Interviewer: The target is 1,4-dihydroxy-2-naphthoyl-CoA hydrolase from Actinomycetota, with this sequence: MSGSALIDLEIESSTEGEVRARVPVTDGLKQPLGLVHGGVYAVIADALTAGDGRVVTSQTSFLRPVVSGTMAVVARRRHSGRTTAVWETDVADGEGRLCAVVRTTVARG

The starting nanobody, numbered sequentially along its chain, is: QLQLVESGGGLVQAGGSMRLSCAASRNVENYLVGWHRQAPGKQRELVAKIIQLLVYYADSVKGRFTISRDNTKNTVYLQMNSLKVEDTAVYYCAARRLTSLEEYWGQGTQVTVSS

Here is the predicted structure of the unmutated complex.
Amino acid sequence: MSGSALIDLEIESSTEGEVRARVPVTDGLKQPLGLVHGGVYAVIADALTAGDGRVVTSQTSFLRPVVSGTMAVVARRRHSGRTTAVWETDVADGEGRLCAVVRTTVARG
Amino acid sequence: QLQLVESGGGLVQAGGSMRLSCAASRNVENYLVGWHRQAPGKQRELVAKIIQLLVYYADSVKGRFTISRDNTKNTVYLQMNSLKVEDTAVYYCAARRLTSLEEYWGQGTQVTVSS
Repeated sequence: MSGSALIDLEIESSTEGEVRARVPVTDGLKQPLGLVHGGVYAVIADALTAGDGRVVTSQTSFLRPVVSGTMAVVARRRHSGRTTAVWETDVADGEGRLCAVVRTTVARG
Repeated sequence: QLQLVESGGGLVQAGGSMRLSCAASRNVENYLVGWHRQAPGKQRELVAKIIQLLVYYADSVKGRFTISRDNTKNTVYLQMNSLKVEDTAVYYCAARRLTSLEEYWGQGTQVTVSS
């Protein structure tokens, strides 16, 4: 049994500045009140933007709780500079409602 | 450049288990690393992928195969349980950054499942 929490993920598409994925909501992602733990959104965003460099800041806006179904995730690069990039990752629930937005700043090189 | 070397393949009876290893020349935690397989006469197909804490499995292997990564050894594993004759294929390790089209491939390792 792995000692790490693993998140089931389906990458739908990935390009230089955009990654689209689906993440099923499993019981392992939920906090005791039955909602997806807030930290899960940051973990997803970090993984989807990690190809661009090392994440140095992260900010999550929690807009709507997620309780079940499959999350639709879109990470988009908003800025691409020589030493830094900025990404925004939108997390929507299975009904298309925006539930969280993660902004990450990535250090390059 | 990133180099990948697969190992662990061989002959195994149906119902058995086998672990494949993909040794990378550097840390691959931030790469999407995947196992693919190609059976004779068939197109290559994705089996499983891993990046950081996120994983994916093809439907044909869910519940039987487990992908994992040991960052201290720069190695990604594919644990294959309950093997079937139809799992017979050459298994390839591949890696890329999600933000790049550049993809790196290993040489492949043969897995043969006998009845």

All structures here are computer models, and the effects on binding are predicted from them, not measured.

What does R97Q do in the binder's CDR3 loop?

Designer: Predicted affinity decreases sharply. Arg97 lies against target Gly51 and hydrogen-bonds to its backbone, whereas the glutamine variant cannot be placed reliably. The shorter, neutral side chain may be unable to keep that bond. The starting design remains the baseline.

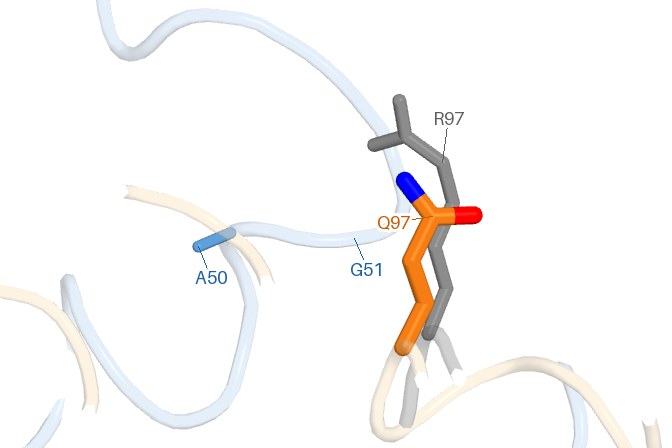
R97Q beside target Ala50 and Gly51, with the old side chain gray, the new one orange and target residues blue. Dashes in these pictures mark polar contacts in a single prediction; some don't hold up in repeat predictions, and the text doesn't count them.

Interviewer: How about V55L, in CDR2?

Designer: It brings a large predicted loss. Val55 touches target Leu6, and its backbone hydrogen-bonds to those of Ile7 and Leu9. Leucine yields no dependable model of the complex. Valine branches close to the backbone and favors an extended chain, which may suit this pairing.

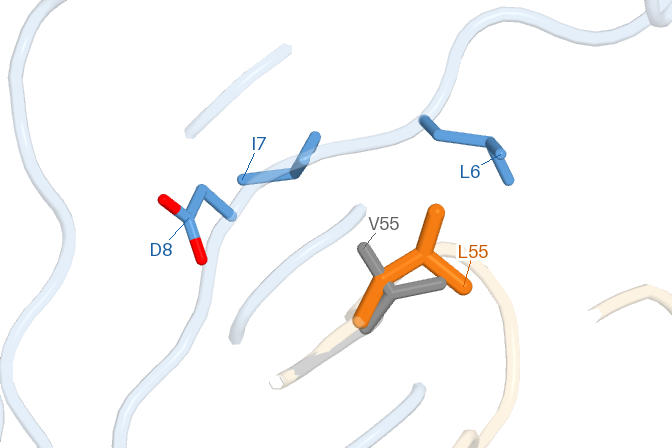
V55L laid onto the earlier design's pose, near target Leu6, Ile7 and Asp8.

Interviewer: And Y56W, next along CDR2?

Designer: Predicted affinity decreases. Tyr56 rests against target Leu9 and Glu10. Tryptophan's larger ring may fit poorly there, but the variant's pose is too uncertain to show why it loses.

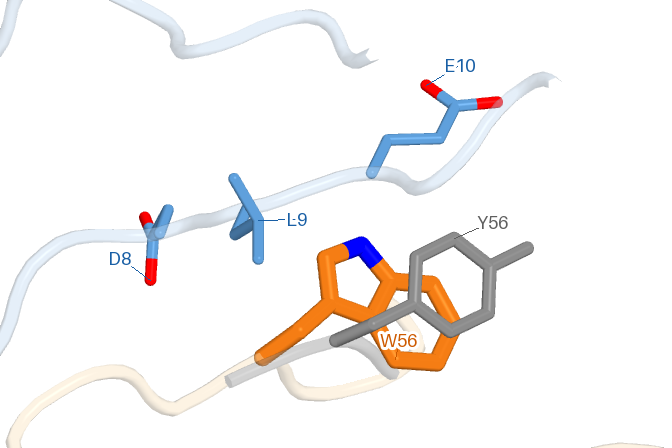
Y56W with target Asp8, Leu9 and Glu10.

Interviewer: What happens with L54W in the same loop?

Designer: The predicted loss is large. Leu54 sits among target Ile7, Leu9 and Ala47, a hydrophobic patch between a loop and a helix. No trustworthy pose emerges with tryptophan, so crowding by its broad, rigid ring is only an inference.

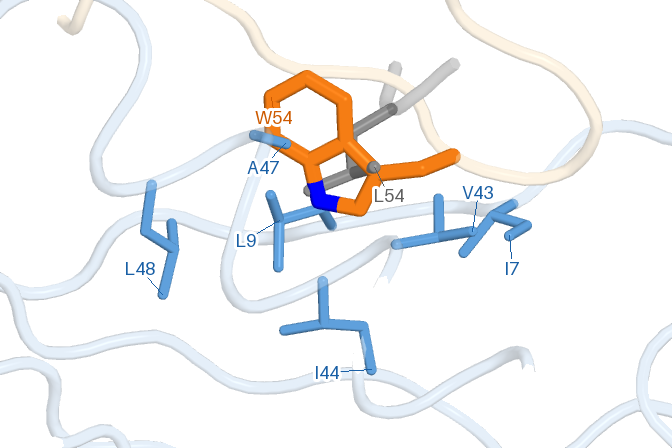
L54W among target Ile7, Leu9, Val43, Ile44, Ala47 and Leu48.

Interviewer: What about T99G in CDR3?

Designer: Predicted affinity increases, and this becomes the baseline. Thr99 touches target Glu16, Gly51 and Trp87 and hydrogen-bonds to the Gly51 backbone. Glycine instead uses its own backbone to bond with target Ser14 and the Gly17 backbone. Having no side chain probably lets the loop settle differently. Binder Lys49 and Ser100 also gain hydrogen bonds, although Val55 loses its bond to target Ile7.

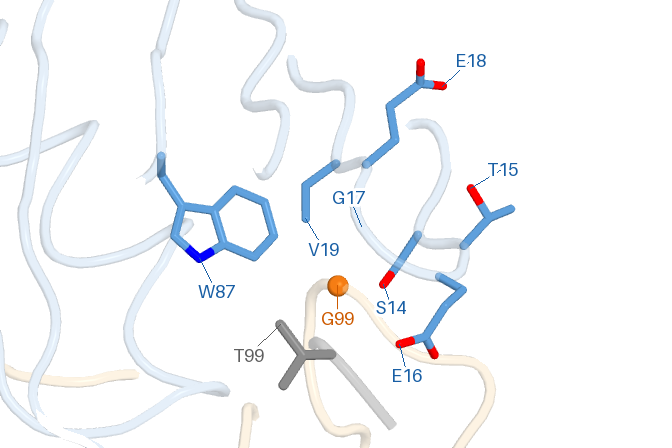
T99G with target Ser14, Glu16, Gly17 and Trp87.

Interviewer: What does G99L do from there?

Designer: It causes a steep decrease in predicted affinity. The leucine variant has no reliable placement on the target. Its bulk plausibly disturbs the loop shape that lets Gly99 bond with target Ser14 and Gly17.

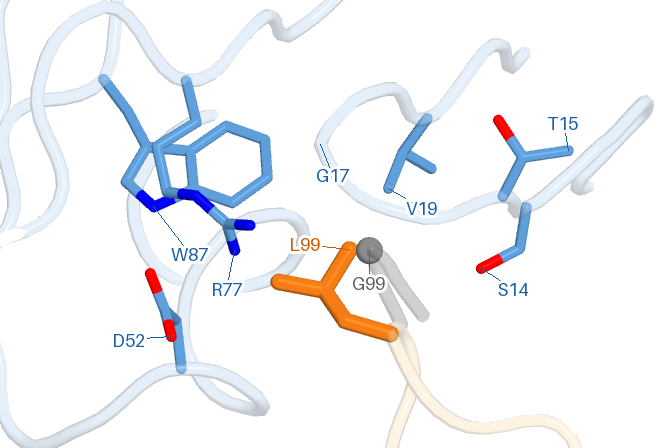
G99L near target Ser14, Gly17, Val19 and Trp87.

Interviewer: How do Y56Q in CDR2 and R96E in CDR3 fare together?

Designer: They give a large predicted gain, and both join the baseline. Tyr56 by now touches target Asp8, while Gln56 lies along Leu9 and Glu10 and hydrogen-bonds to the Ile11 backbone. Arg96 only grazes target Ile11 and Ser14, while Glu96 hydrogen-bonds to Ser14. Elsewhere, binder Gln52 gains a bond to the backbone of target Ala47, and binder Lys49 loses one to target Leu9. Better-placed polar groups may explain the gain, but neither mutation can be credited alone.

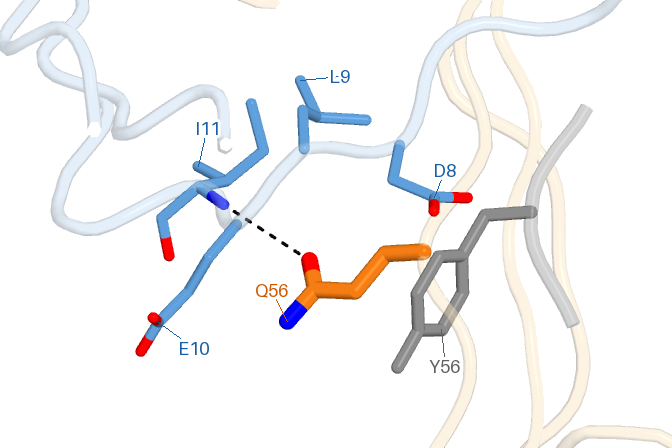
Y56Q beside target Asp8, Leu9, Glu10 and Ile11.

Interviewer: And Q56N, which shortens that side chain by one carbon?

Designer: That is a predicted loss, so Gln56 stays. Asparagine still touches target Leu9 and hydrogen-bonds to Asp8 and the Leu9 backbone, but it gives up Glu10 and the bond to Ile11. Both side chains carry an amide, which suggests that reach matters.

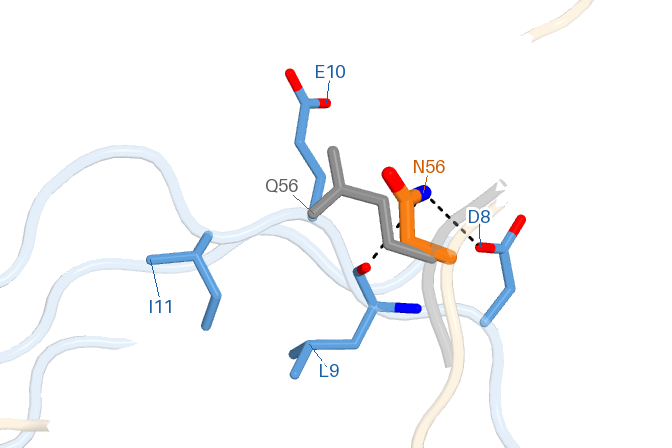
Q56N with target Asp8, Leu9, Glu10 and Ile11.

Interviewer: What comes of pairing L32Y in CDR1 with L53F in CDR2?

Designer: Predicted affinity is essentially unchanged, and neither is kept. Tyr32 makes fuller contact with target Ile11 than leucine does. Phe53 retains the backbone bond to target Ile7 and the contact with Val43, but loses Leu6. Binder Lys49 and Leu98 also lose contacts, so the gains and losses may cancel.

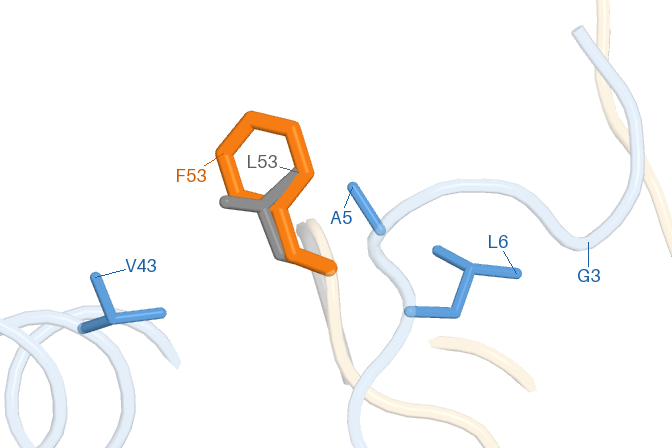
L53F near target Gly3, Ala5, Leu6 and Val43.

Interviewer: What about I51M with L54K, both in CDR2?

Designer: Predicted affinity decreases greatly. In the baseline, Ile51 touches target Ala47, and Leu54 nestles among target Ile7, Leu9, Ile44 and Ala47. Burying a charged lysine there would probably be costly, but the variant has no credible pose and methionine may contribute too.

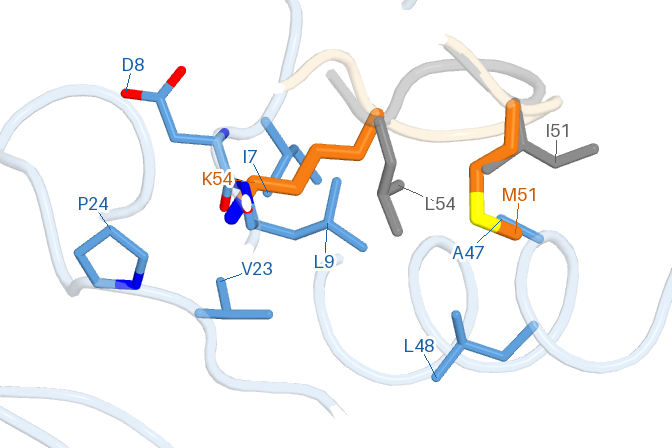
L54K and I51M laid onto the earlier design's pose, near target Ile7, Leu9, Ala47 and Leu48.

Interviewer: And L32W in CDR1 with G99V in CDR3?

Designer: The pair produces a large predicted loss. Position 32 trades a faint contact with target Ile11 for contact with Leu9. Val99 meets target Gly51, Asp52 and Trp87 but lacks glycine's bonds to Ser14 and Gly17, and binder Gln52 loses its bond to target Ala47. This fits a preference for glycine at 99, though the two mutations are not separated.

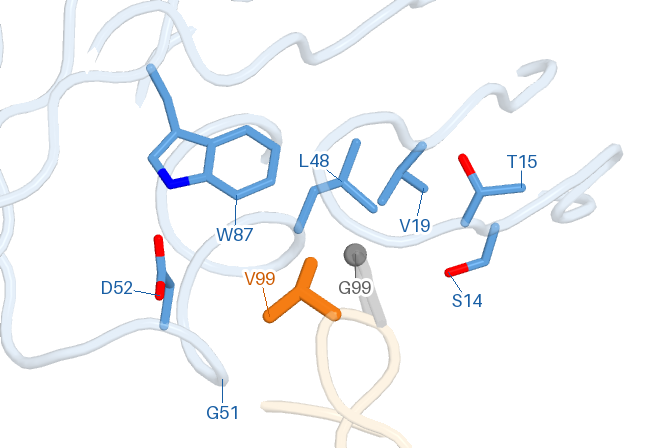
G99V with target Ser14, Gly51, Asp52 and Trp87.

Interviewer: How does L53I in CDR2 do alongside G99Q?

Designer: Predicted affinity again decreases sharply. Ile53 keeps leucine's contacts and adds target Ala5. Gln99 keeps the bond to target Ser14, touches Val19 and Trp87, and bonds to the backbones of Leu48 and Asp52. However, the Gly17 bond disappears, and binder Lys49, Leu54 and Leu98 each lose a contact. The contacts alone don't explain a loss this large.

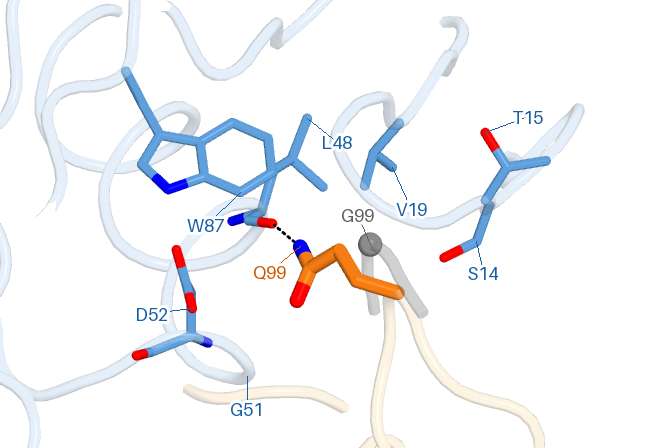
G99Q among target Ser14, Val19, Leu48, Asp52 and Trp87.

Interviewer: Back in CDR2, what does Q56I do?

Designer: A predicted loss follows. Isoleucine still touches target Leu9 but no longer Glu10, and its hydrocarbon side chain cannot hydrogen-bond to the Ile11 backbone. Together with asparagine, it suggests that position 56 benefits from both glutamine's length and its polar tip.

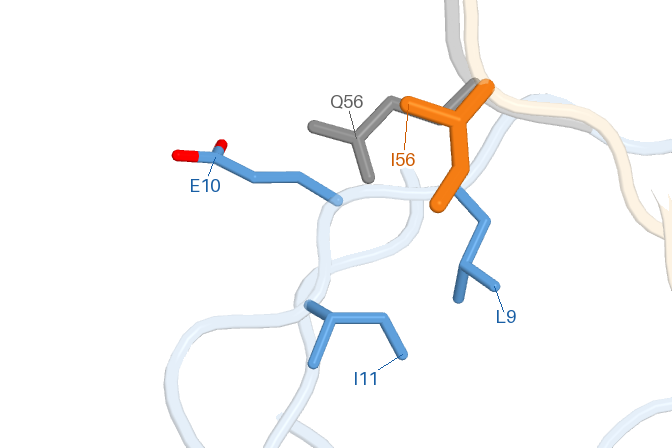
Q56I beside target Leu9, Glu10 and Ile11.

Interviewer: What about S100Y in CDR3?

Designer: It gives a predicted gain and enters the baseline. Ser100 only brushes target Ser14, Thr15 and Glu16. Tyrosine lies against target Asp52 and Arg77 and hydrogen-bonds to Asp52 and Arg108. Its ring seems to span a gap that serine cannot, carrying a hydroxyl to this charged patch.

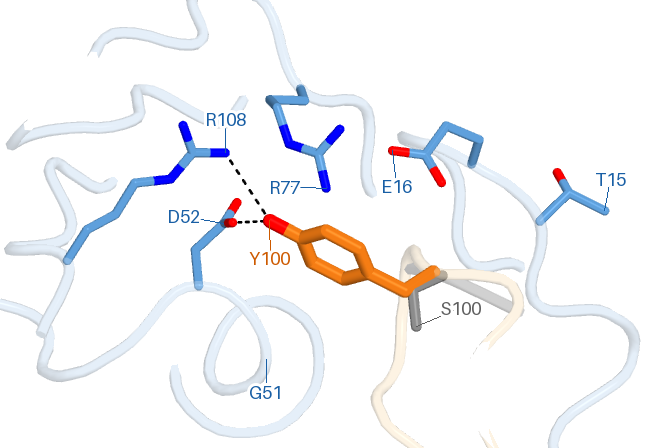
S100Y with target Asp52, Arg77 and Arg108.

Interviewer: And G99H, right beside it?

Designer: The result is a large predicted loss. Gly99's backbone now bonds to target Ser14, Gly17 and Arg77. Histidine keeps only the Ser14 bond, while touching Val19, Gly51 and Trp87. As a single mutation, it supports the idea that side-chain contact here is a poor exchange for glycine's backbone bonds.

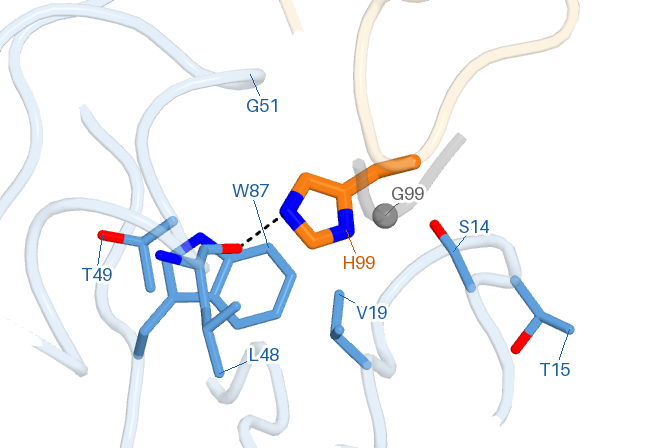
G99H near target Ser14, Val19, Gly51 and Trp87.

Interviewer: What happens with L54N and V55I together in CDR2?

Designer: Predicted affinity decreases steeply. Of leucine's hydrophobic partners on the target, the smaller, polar Asn54 keeps only Leu9. Ile55 retains the backbone bond to target Ile7 but loses the one to Leu9 and the contact with Leu6. Binder Gln56 also loses its bond to target Ile11. The whole stretch appears to loosen, though either mutation could be responsible.

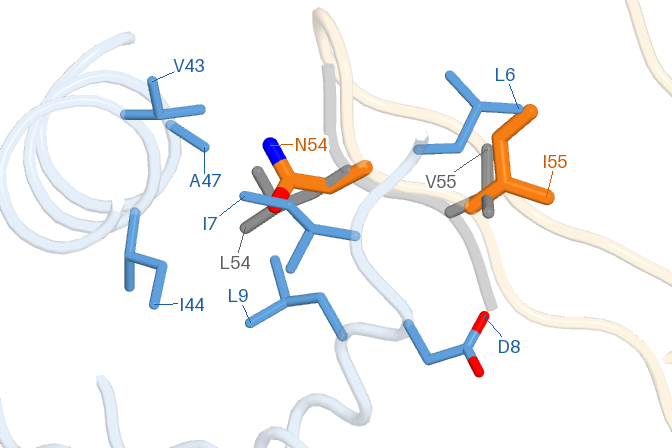
L54N and V55I with target Leu6, Ile7, Leu9, Ile44 and Ala47.

Interviewer: Which design comes out best overall?

Designer: The one carrying Y56Q, R96E, T99G and S100Y, with a large predicted gain over the start and a confidently modelled interface. Its sequence is: QLQLVESGGGLVQAGGSMRLSCAASRNVENYLVGWHRQAPGKQRELVAKIIQLLVQYADSVKGRFTISRDNTKNTVYLQMNSLKVEDTAVYYCAAERLGYLEEYWGQGTQVTVSS

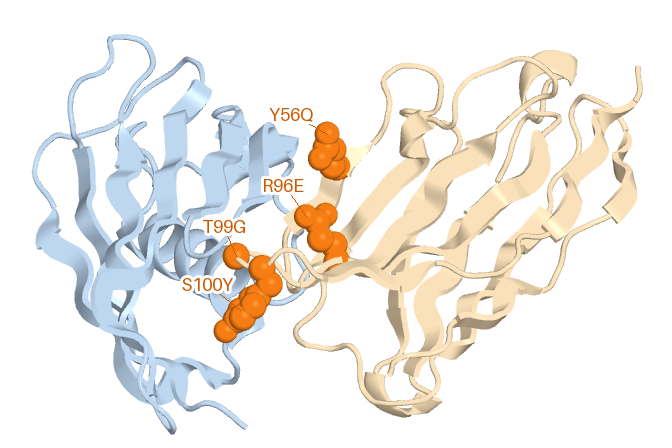
The whole final complex, with the target pale blue, the binder pale orange and the side chains that differ from the start as orange spheres.

Interviewer: So what does this target want from a binder?

Designer: The predictions favor a CDR2 whose backbone, at Leu53 and Val55, pairs with target Ile7 and Leu9. Between them, position 54 does best with a medium-sized hydrophobic side chain, leucine, facing the helix that carries target Ile44 and Ala47. Glutamines at binder positions 52 and 56 flank this stretch with hydrogen bonds to the target's backbone.

In CDR3, they favor Arg97 against target Gly51, Leu98 against target Val19 and Leu48, glycine at 99 for backbone bonding, and tyrosine at 100 to reach target Asp52, Arg77 and Arg108. Binder Glu96 is retained, but its own contribution is unresolved.

They disfavor side chains at binder position 99, glutamine at 97, leucine at 55, and a bulkier, shorter or nonpolar residue at 56. At 54 they disfavor tryptophan and probably polar or charged residues, although those appear only in paired mutations. Across these variants, added bulk brings a predicted gain where it reaches new partners while leaving the existing backbone bonds intact.